# Fitting a Helical Minibinder to a Bacterial Ankyrin Repeat Protein

The starting design is a 68-residue minibinder that lays two helices, joined by a loop, against a bacterial ankyrin repeat protein. All structures and binding effects described here are computed rather than measured.

Target sequence: MAQENPYLLHILIRNLNQDNLEGSLEKIRKLLEKSPNCVNRQDETGNTPLHYLAGLQPHKPGPRITVFASPVKTRRGVHPDDLQNLASELITTHGADPNLKNKTGLLPVDLLSSDSVEFNKILSSPPNSPPRSPISASA

Starting design: QSAKKEAYHYFKDYIYDILYEQIKKQFQKNKEEDEEFTEEEEQEIENQLLDLFWKYTDLFLAALKKNQ

Folding the sequences together gives this model.
């Protein structure tokens, strides 16, 4: 009980695939309810959980027509929409900071594997993002 | 930082395919020619791929830091 893996969130995200996504999301949410401080914890490389989430290879088609290709099912990697939804949840609900640099000096968005414009925008938010309400700007 | 970001992406795209092919060959050693992988084998291939991908990615990022 007193000895929890401080990088359990990093591990859960590093191991995401489409088959384990739903179960992993439940574990991630329960972990963050119990230990919210882990959301921005930096490991030995300085990576936060967002770094690993950005770096995951999204679902992509495997070789479809090669003479000797072993079939990689087209759904092994997590679909980009699901990855970006998790990133948004970590940032907005759990306070993940997309502007923390790892020890190499790279942000999560710098590690982004997905071509998704929306995922890039989610990770490119500055630490002092504009308020959701632009009332002060438009008044 | 742009150079490190580009180096990371070049490495990442290159190593992912290499690791996948190596792991796939290990699983193919136990199969008949043209036999497809089961769902359990494909899941295990993916698990091993992710483990090795992040292991080498962590080493690469550490090497990039030391060169600065």
């Amino acid at each position: 009980m007193a000895q929890e893996n401080p990088y359990l969130l990093h591990i859960l995200i590093r191991n995401l695939n489409q088959d384990n996504l739903e179960g992993s999301l439940e574990k991630i949410r329960k972990l963050l309810e119990k230990s919210p401080n882990c959301v921005n914890r930096q490991d030995e490389t300085g990576n936060t959980p967002l770094h690993y989430l950005a770096g995951l290879q999204p679902h992509k088609p495997g070789p479809r027509i090669t003479v000797f290709a072993s079939p990689v099912k087209t759904r092994r990697g997590v679909h980009p929409d699901d990855l970006q939804n998790l990133a948004s949840e970590l940032i907005t609900t759990h306070g993940a900071d997309p502007n923390l640099k790892n020890k190499t000096g790279l942000l999560p968005v710098d590690l982004l594997s997905s071509d998704s414009v929306e995922f890039n925008k989610i990770l490119s938010s500055p630490p002092n993002s504009p308020p959701r309400s632009p009332i002060s700007a438009s008044a | 930082q742009s150079a490190k970001k580009e180096a990371y992406h070049y490495f990442k795209d290159y190593i992912y395919d290499i690791l996948y092919e190596q792991i796939k060959k290990q699983f193919q050693k136990n199969k008949e020619e043209d036999e497809e992988f089961t769902e359990e084998e494909e899941q295990e291939i993916e698990n091993q791929l992710l483990d090795l991908f992040w292991k080498y990615t962590d080493l690469f990022l550490a090497a990039l830091k030391k060169n600065q």

On the binder's first helix, K5 pairs with target D110, while Y8 and H9 rest against target L111. On the second, E42 and E46 meet target R76, W54 nestles among target R14, Y52, G55 and L56, D58 pairs with target R14, and L61 lies on target T104.

## 1. K24V+D34G

With K24V+D34G, the first candidate is expected to be a stronger binder, and both substitutions are kept. Position 24, in the first helix, gives up a faint contact with target S70, and loop residue G34 grazes target V67 and F68. The binder also shifts, bringing its Q43 against target D19, so the cause is unclear.

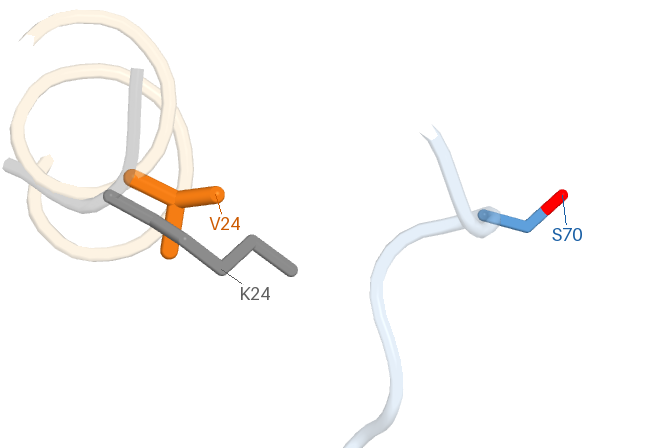
K24V beside target S70, with the old side chain gray, the new one orange and target residues blue. Each close-up shows one of several predicted models, with close polar atoms joined by dashes; a bond that most other predictions lack is treated as absent in the text.

## 2. F53V

F53V is computed to be strongly unfavorable and is dropped. F53, in the second helix, only brushes target G55 and Q57, yet with valine the binder cannot be placed reliably. The ring may support the binder's own packing.

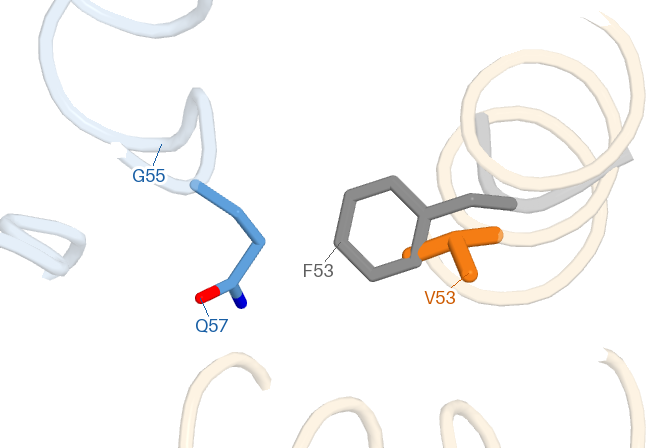
F53V laid onto the earlier pose, near target G55 and Q57.

## 3. E33R+E46R

E33R+E46R is expected to give a weaker binder and is set aside. Loop residue E33 lies against target F68 and E46 against target R76, whereas the candidate's pose is uncertain. Repulsion between facing arginines is plausible, though neither substitution is tested alone.

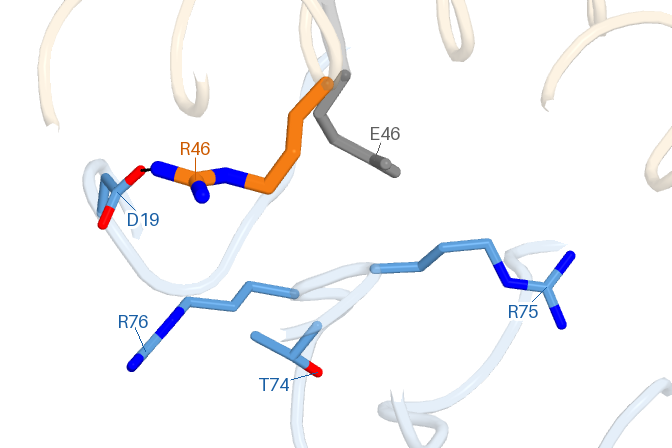
E46R near target D19, T74, R75 and R76.

## 4. L50H

L50H is computed to be unfavorable, so leucine stays. It sits in the second helix against target N15, and histidine yields no dependable pose. A rigid ring may fit this spot poorly.

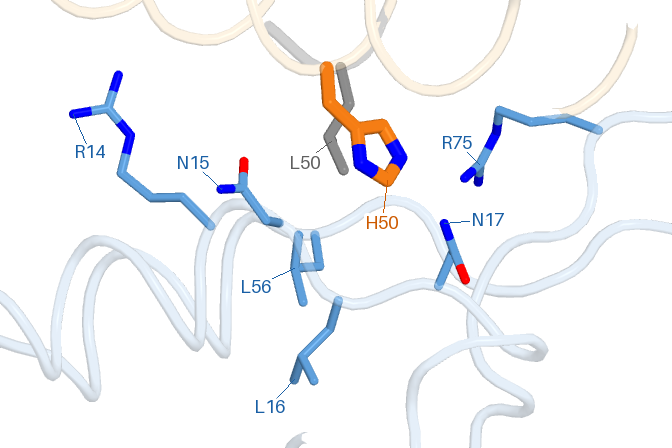
L50H among target R14, N15, N17 and L56.

## 5. D58L

The D58L candidate is expected to be a much stronger binder and becomes the best design so far. It trades a salt bridge with target R14 for packing against target T45 and Y52. Covering a methyl group and an aromatic ring probably repays more than an ion pair that must shed water to form.

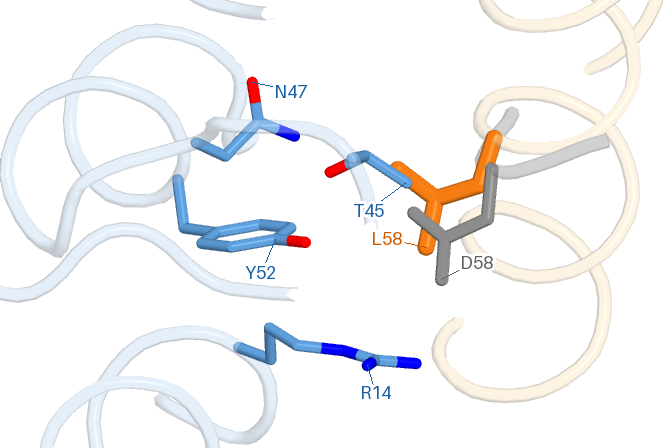
D58L with target R14, T45, N47 and Y52.

## 6. K5H+H9K+E33F

K5H+H9K+E33F is computed to be highly unfavorable and is discarded. It replaces the lysine paired with target D110, the histidine hydrogen-bonded to that residue's backbone, and the glutamate against target F68. No reliable pose emerges, perhaps because the first helix loses its hold.

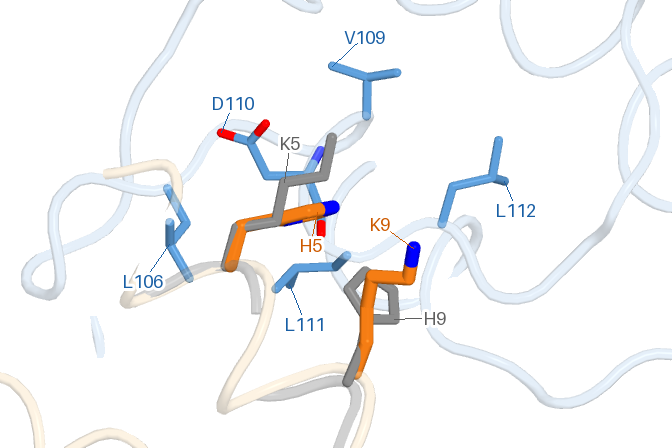
H9K and K5H laid onto the earlier pose, near target D110 and L111.

## 7. K31F+E39F+L61V

A far weaker binder is expected from K31F+E39F+L61V, which is not kept. Beforehand, K31 skims target F68, E39 pairs with target R76, and L61 both touches target T104 and forms a backbone hydrogen bond with it. The new pose is too uncertain to show which change matters.

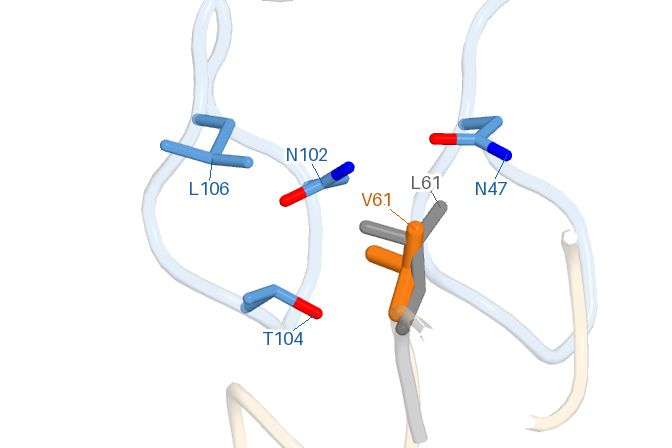
L61V laid onto the earlier pose, near target N47, N102, T104 and L106.

## 8. E33P+K65A

E33P+K65A is computed to be favorable and is carried forward. P33 lets go of target F68, while A65 keeps the contact with target K103 and adds target T104. Proline may stiffen the loop, and alanine may relieve repulsion between lysines, but their shares cannot be separated.

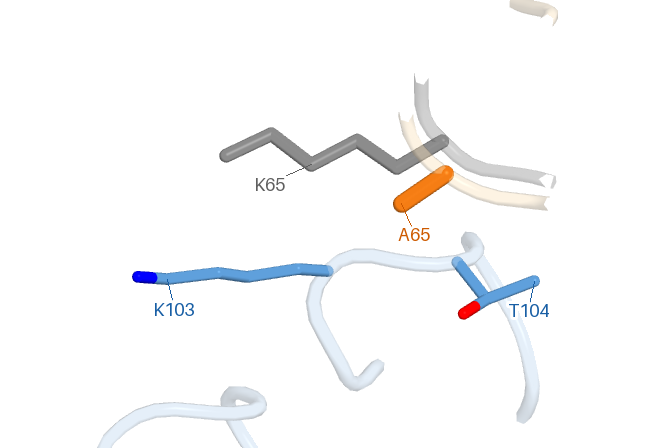
K65A beside target K103 and T104.

## 9. Y20D+F53N+A65Y

The Y20D+F53N+A65Y candidate is expected to be a much weaker binder and is dropped. Y20 hydrogen-bonds to the backbone of target K73 and touches target T74, whereas D20 meets target P63 and pairs with target R75. Positions 53 and 65 lose their contacts, the binder shifts, and its E39, E42 and E46 all leave target R76. The new contacts apparently cannot offset these losses.

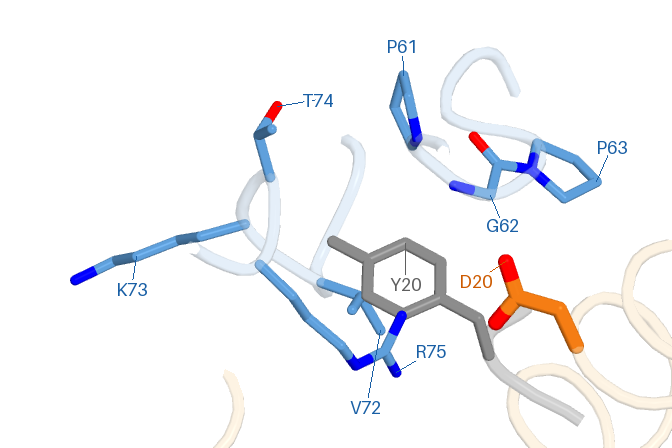
Y20D near target P63, K73, T74 and R75.

## 10. L50N

L50N is computed to be roughly neutral and is not adopted here. Asparagine replaces packing against target N15 with hydrogen bonds to it and to the backbone of target R14. Binder W54 loses its own bond to that backbone, so gain and loss may cancel.

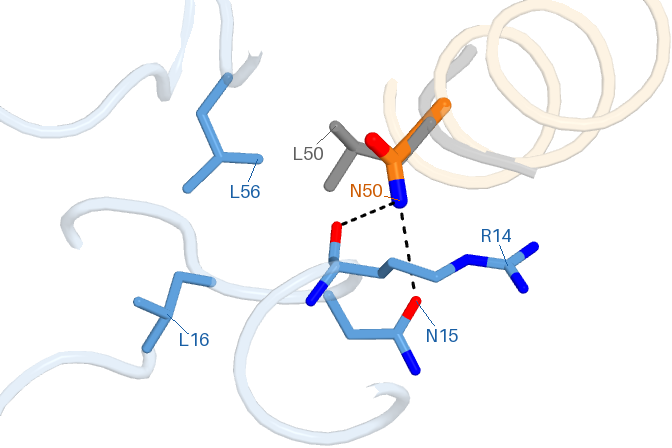
L50N with target R14, N15, L16 and L56.

## 11. K5N+Y8W+Q43D

K5N+Y8W+Q43D is computed to be strongly unfavorable and is rejected. It removes the charge paired with target D110, enlarges the ring against target L111, and puts an acid near target D19. Any of these could hurt, and no trustworthy pose distinguishes them.

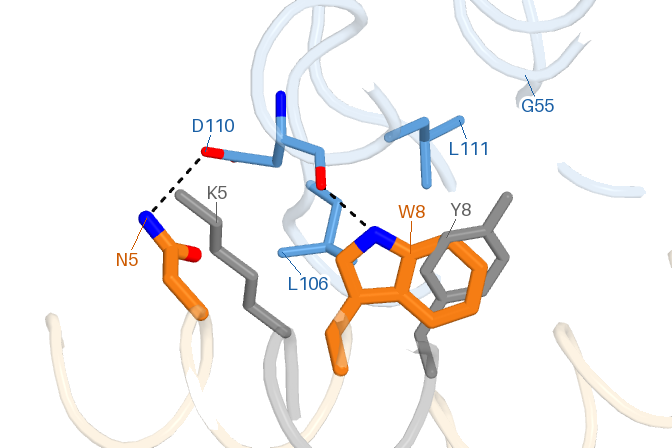
Y8W and K5N near target G55, L106, D110 and L111.

## 12. L58D+L61F

With L58D+L61F the design is expected to be a weaker binder, so both leucines stay. D58 returns to target R14 at the expense of packing against target T45 and Y52. F61 leaves target T104 for target T45 and L111, and binder A65 loses its contacts. The result agrees with the earlier preference for leucine at 58, although F61 may contribute.

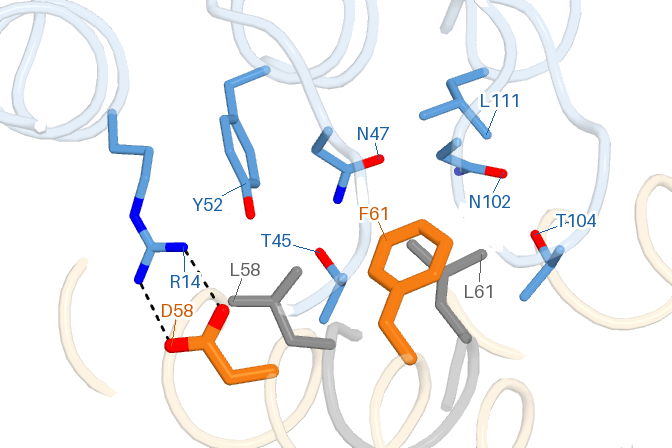
L61F and L58D among target R14, T45, Y52, T104 and L111.

## 13. E21R+L61E

E21R+L61E is computed to be very unfavorable and is discarded. Position 21, previously clear of the target, just reaches target P63. E61 retains the backbone hydrogen bond to target T104 and adds a bond to target N47, but loses leucine's packing. Partly burying a charge may cost more than this bond and several new ones from binder K12 return.

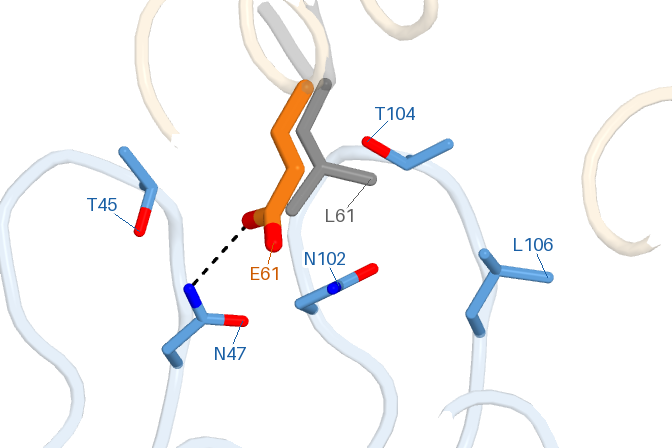
L61E near target T45, N47 and T104.

## 14. L61I

L61I is expected to make a weaker binder and is not retained. Isoleucine still touches target T104 but lacks the backbone hydrogen bond. The pose shifts, separating binder E39 and E42 from target R76 and binder W54 from target L56. Branching next to the backbone seems enough to unsettle the second helix's fit.

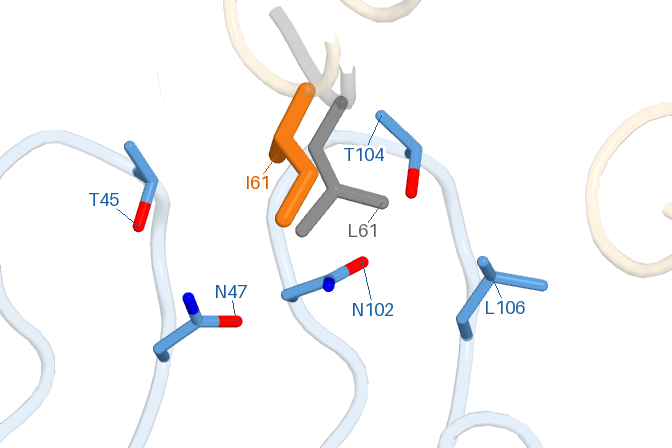
L61I near target T45, N102, T104 and L106.

## 15. Q1S+Q43R+L50N

Q1S+Q43R+L50N is computed to be favorable and gives the best design so far. S1 lightly touches target L106, and N50 again takes over from binder W54 in bonding to the backbone of target R14. R43 turns a marginal contact with target D19 into a salt bridge, despite lying near the positive target R76. Since L50N alone is neutral, that bridge is a plausible contributor, but it is not isolated.

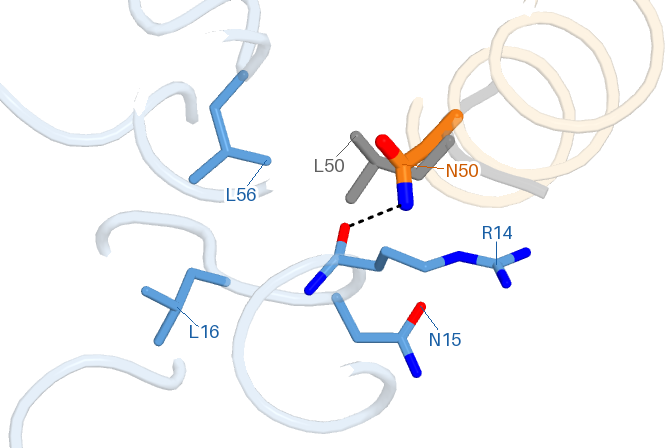
L50N beside target R14, N15, L16 and L56.

## 16. D13E+L61W

The D13E+L61W candidate is expected to be a far weaker binder and is dropped. Position 13 loses its salt bridge with target K60. W61 spreads over target T45, T104, L106 and L111, but the backbone hydrogen bond disappears and binder L58 leaves target T45. The large ring may crowd its neighbors.

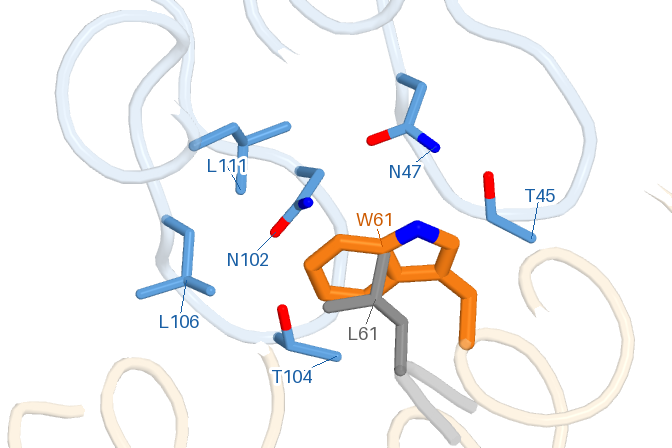
L61W among target T45, T104, L106 and L111.

## 17. K4A+K12R

K4A+K12R leaves predicted binding about the same and is not kept. A4 loosens the contact with target T104. Where K12 makes only glancing contacts, R12 hydrogen-bonds to target Q57 and the backbones of target G55 and L111. These bonds may merely replace bonds to water, or balance the loss at position 4.

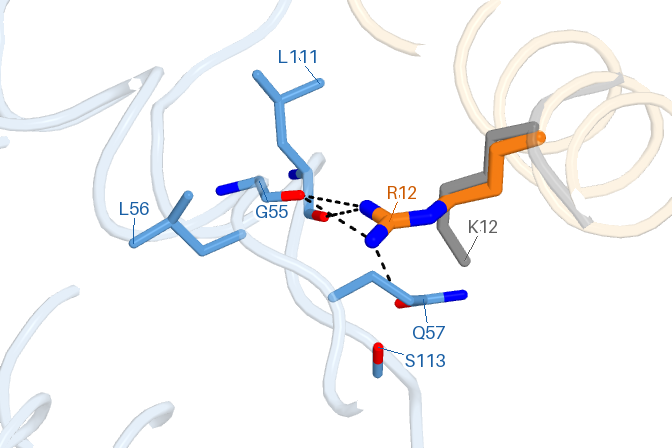
K12R with target G55, Q57, L111 and S113.

## 18. K25T

K25T is computed to be essentially neutral, and lysine stays. Neither residue makes lasting contact with the target from this first-helix position. Binder A65 slips off target T104 without evident cost.

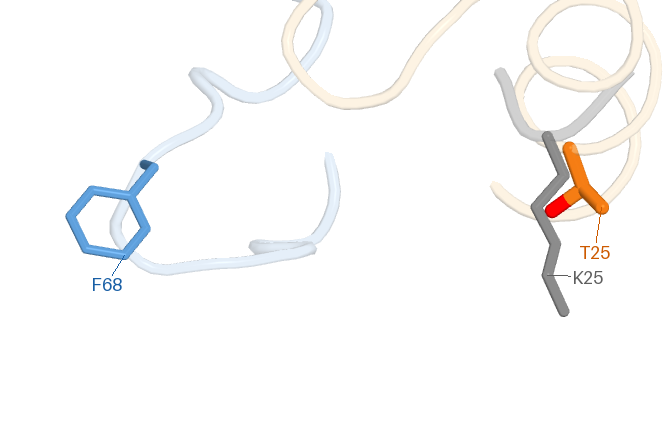
K25T shown with target F68.

## 19. Q22K+K25T+L61M

With Q22K+K25T+L61M, binding is expected to be about unchanged, and the best design so far stands. Positions 22 and 25 remain off the interface. M61 moves its packing from target T104 to target L111 but preserves the backbone hydrogen bond, suggesting that a flexible, nonpolar chain can stand in for leucine.

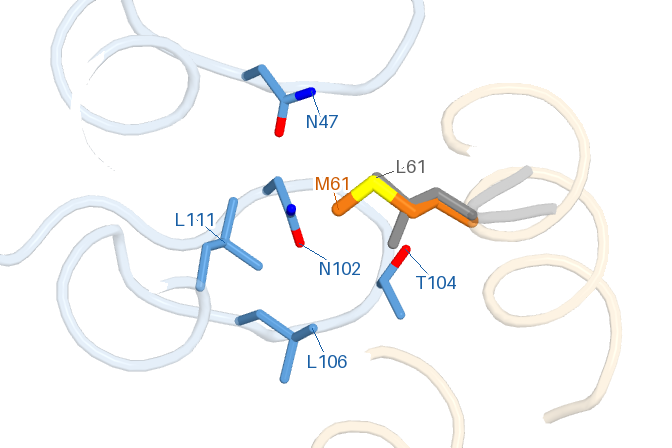
L61M near target T104, L106 and L111.

## The resulting design

The best design overall is candidate 15, which carries Q1S+K24V+E33P+D34G+Q43R+L50N+D58L+K65A and is expected to be a much stronger binder than the starting design.

Final sequence: SSAKKEAYHYFKDYIYDILYEQIVKQFQKNKEPGEEFTEEEEREIENQLNDLFWKYTLLFLAALAKNQ

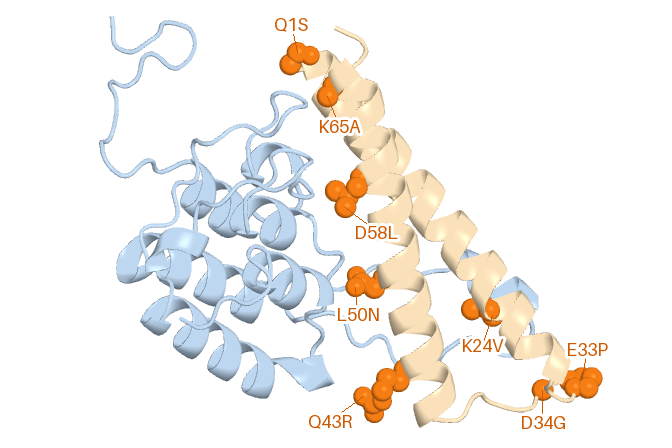
The final complex, with the target pale blue, the binder pale orange and side chains that differ from the start as orange spheres.

## What this target wants

The predictions favor a nonpolar center on the binder's second helix. W54 lies among target R14, Y52, G55 and L56, and leucine at 58, against target T45 and Y52, does far better than a salt-bridging aspartate. Position 53 strongly prefers phenylalanine to valine. Position 61 favors leucine and appears to accept methionine, both of which combine nonpolar packing with a backbone hydrogen bond to target T104.

Around this center, the favored design matches charges: binder K5 with target D110, binder D13 and D17 with target K60 and R64, binder E39 and E42 with target R76, and binder R43 with target D19. Binder Y8 and H9 cover target L111, a small A65 fits beside target K103 and T104, and position 50 accepts leucine or asparagine.

The predictions argue against histidine at 50 and isoleucine at 61. With less certainty, because the substitutions come in combination, they also discourage aromatic, acidic or valine side chains at 61, changes to K5, Y8 and H9, and loss of the acids facing target R76. Extra hydrogen bonds alone do not reliably improve predicted binding.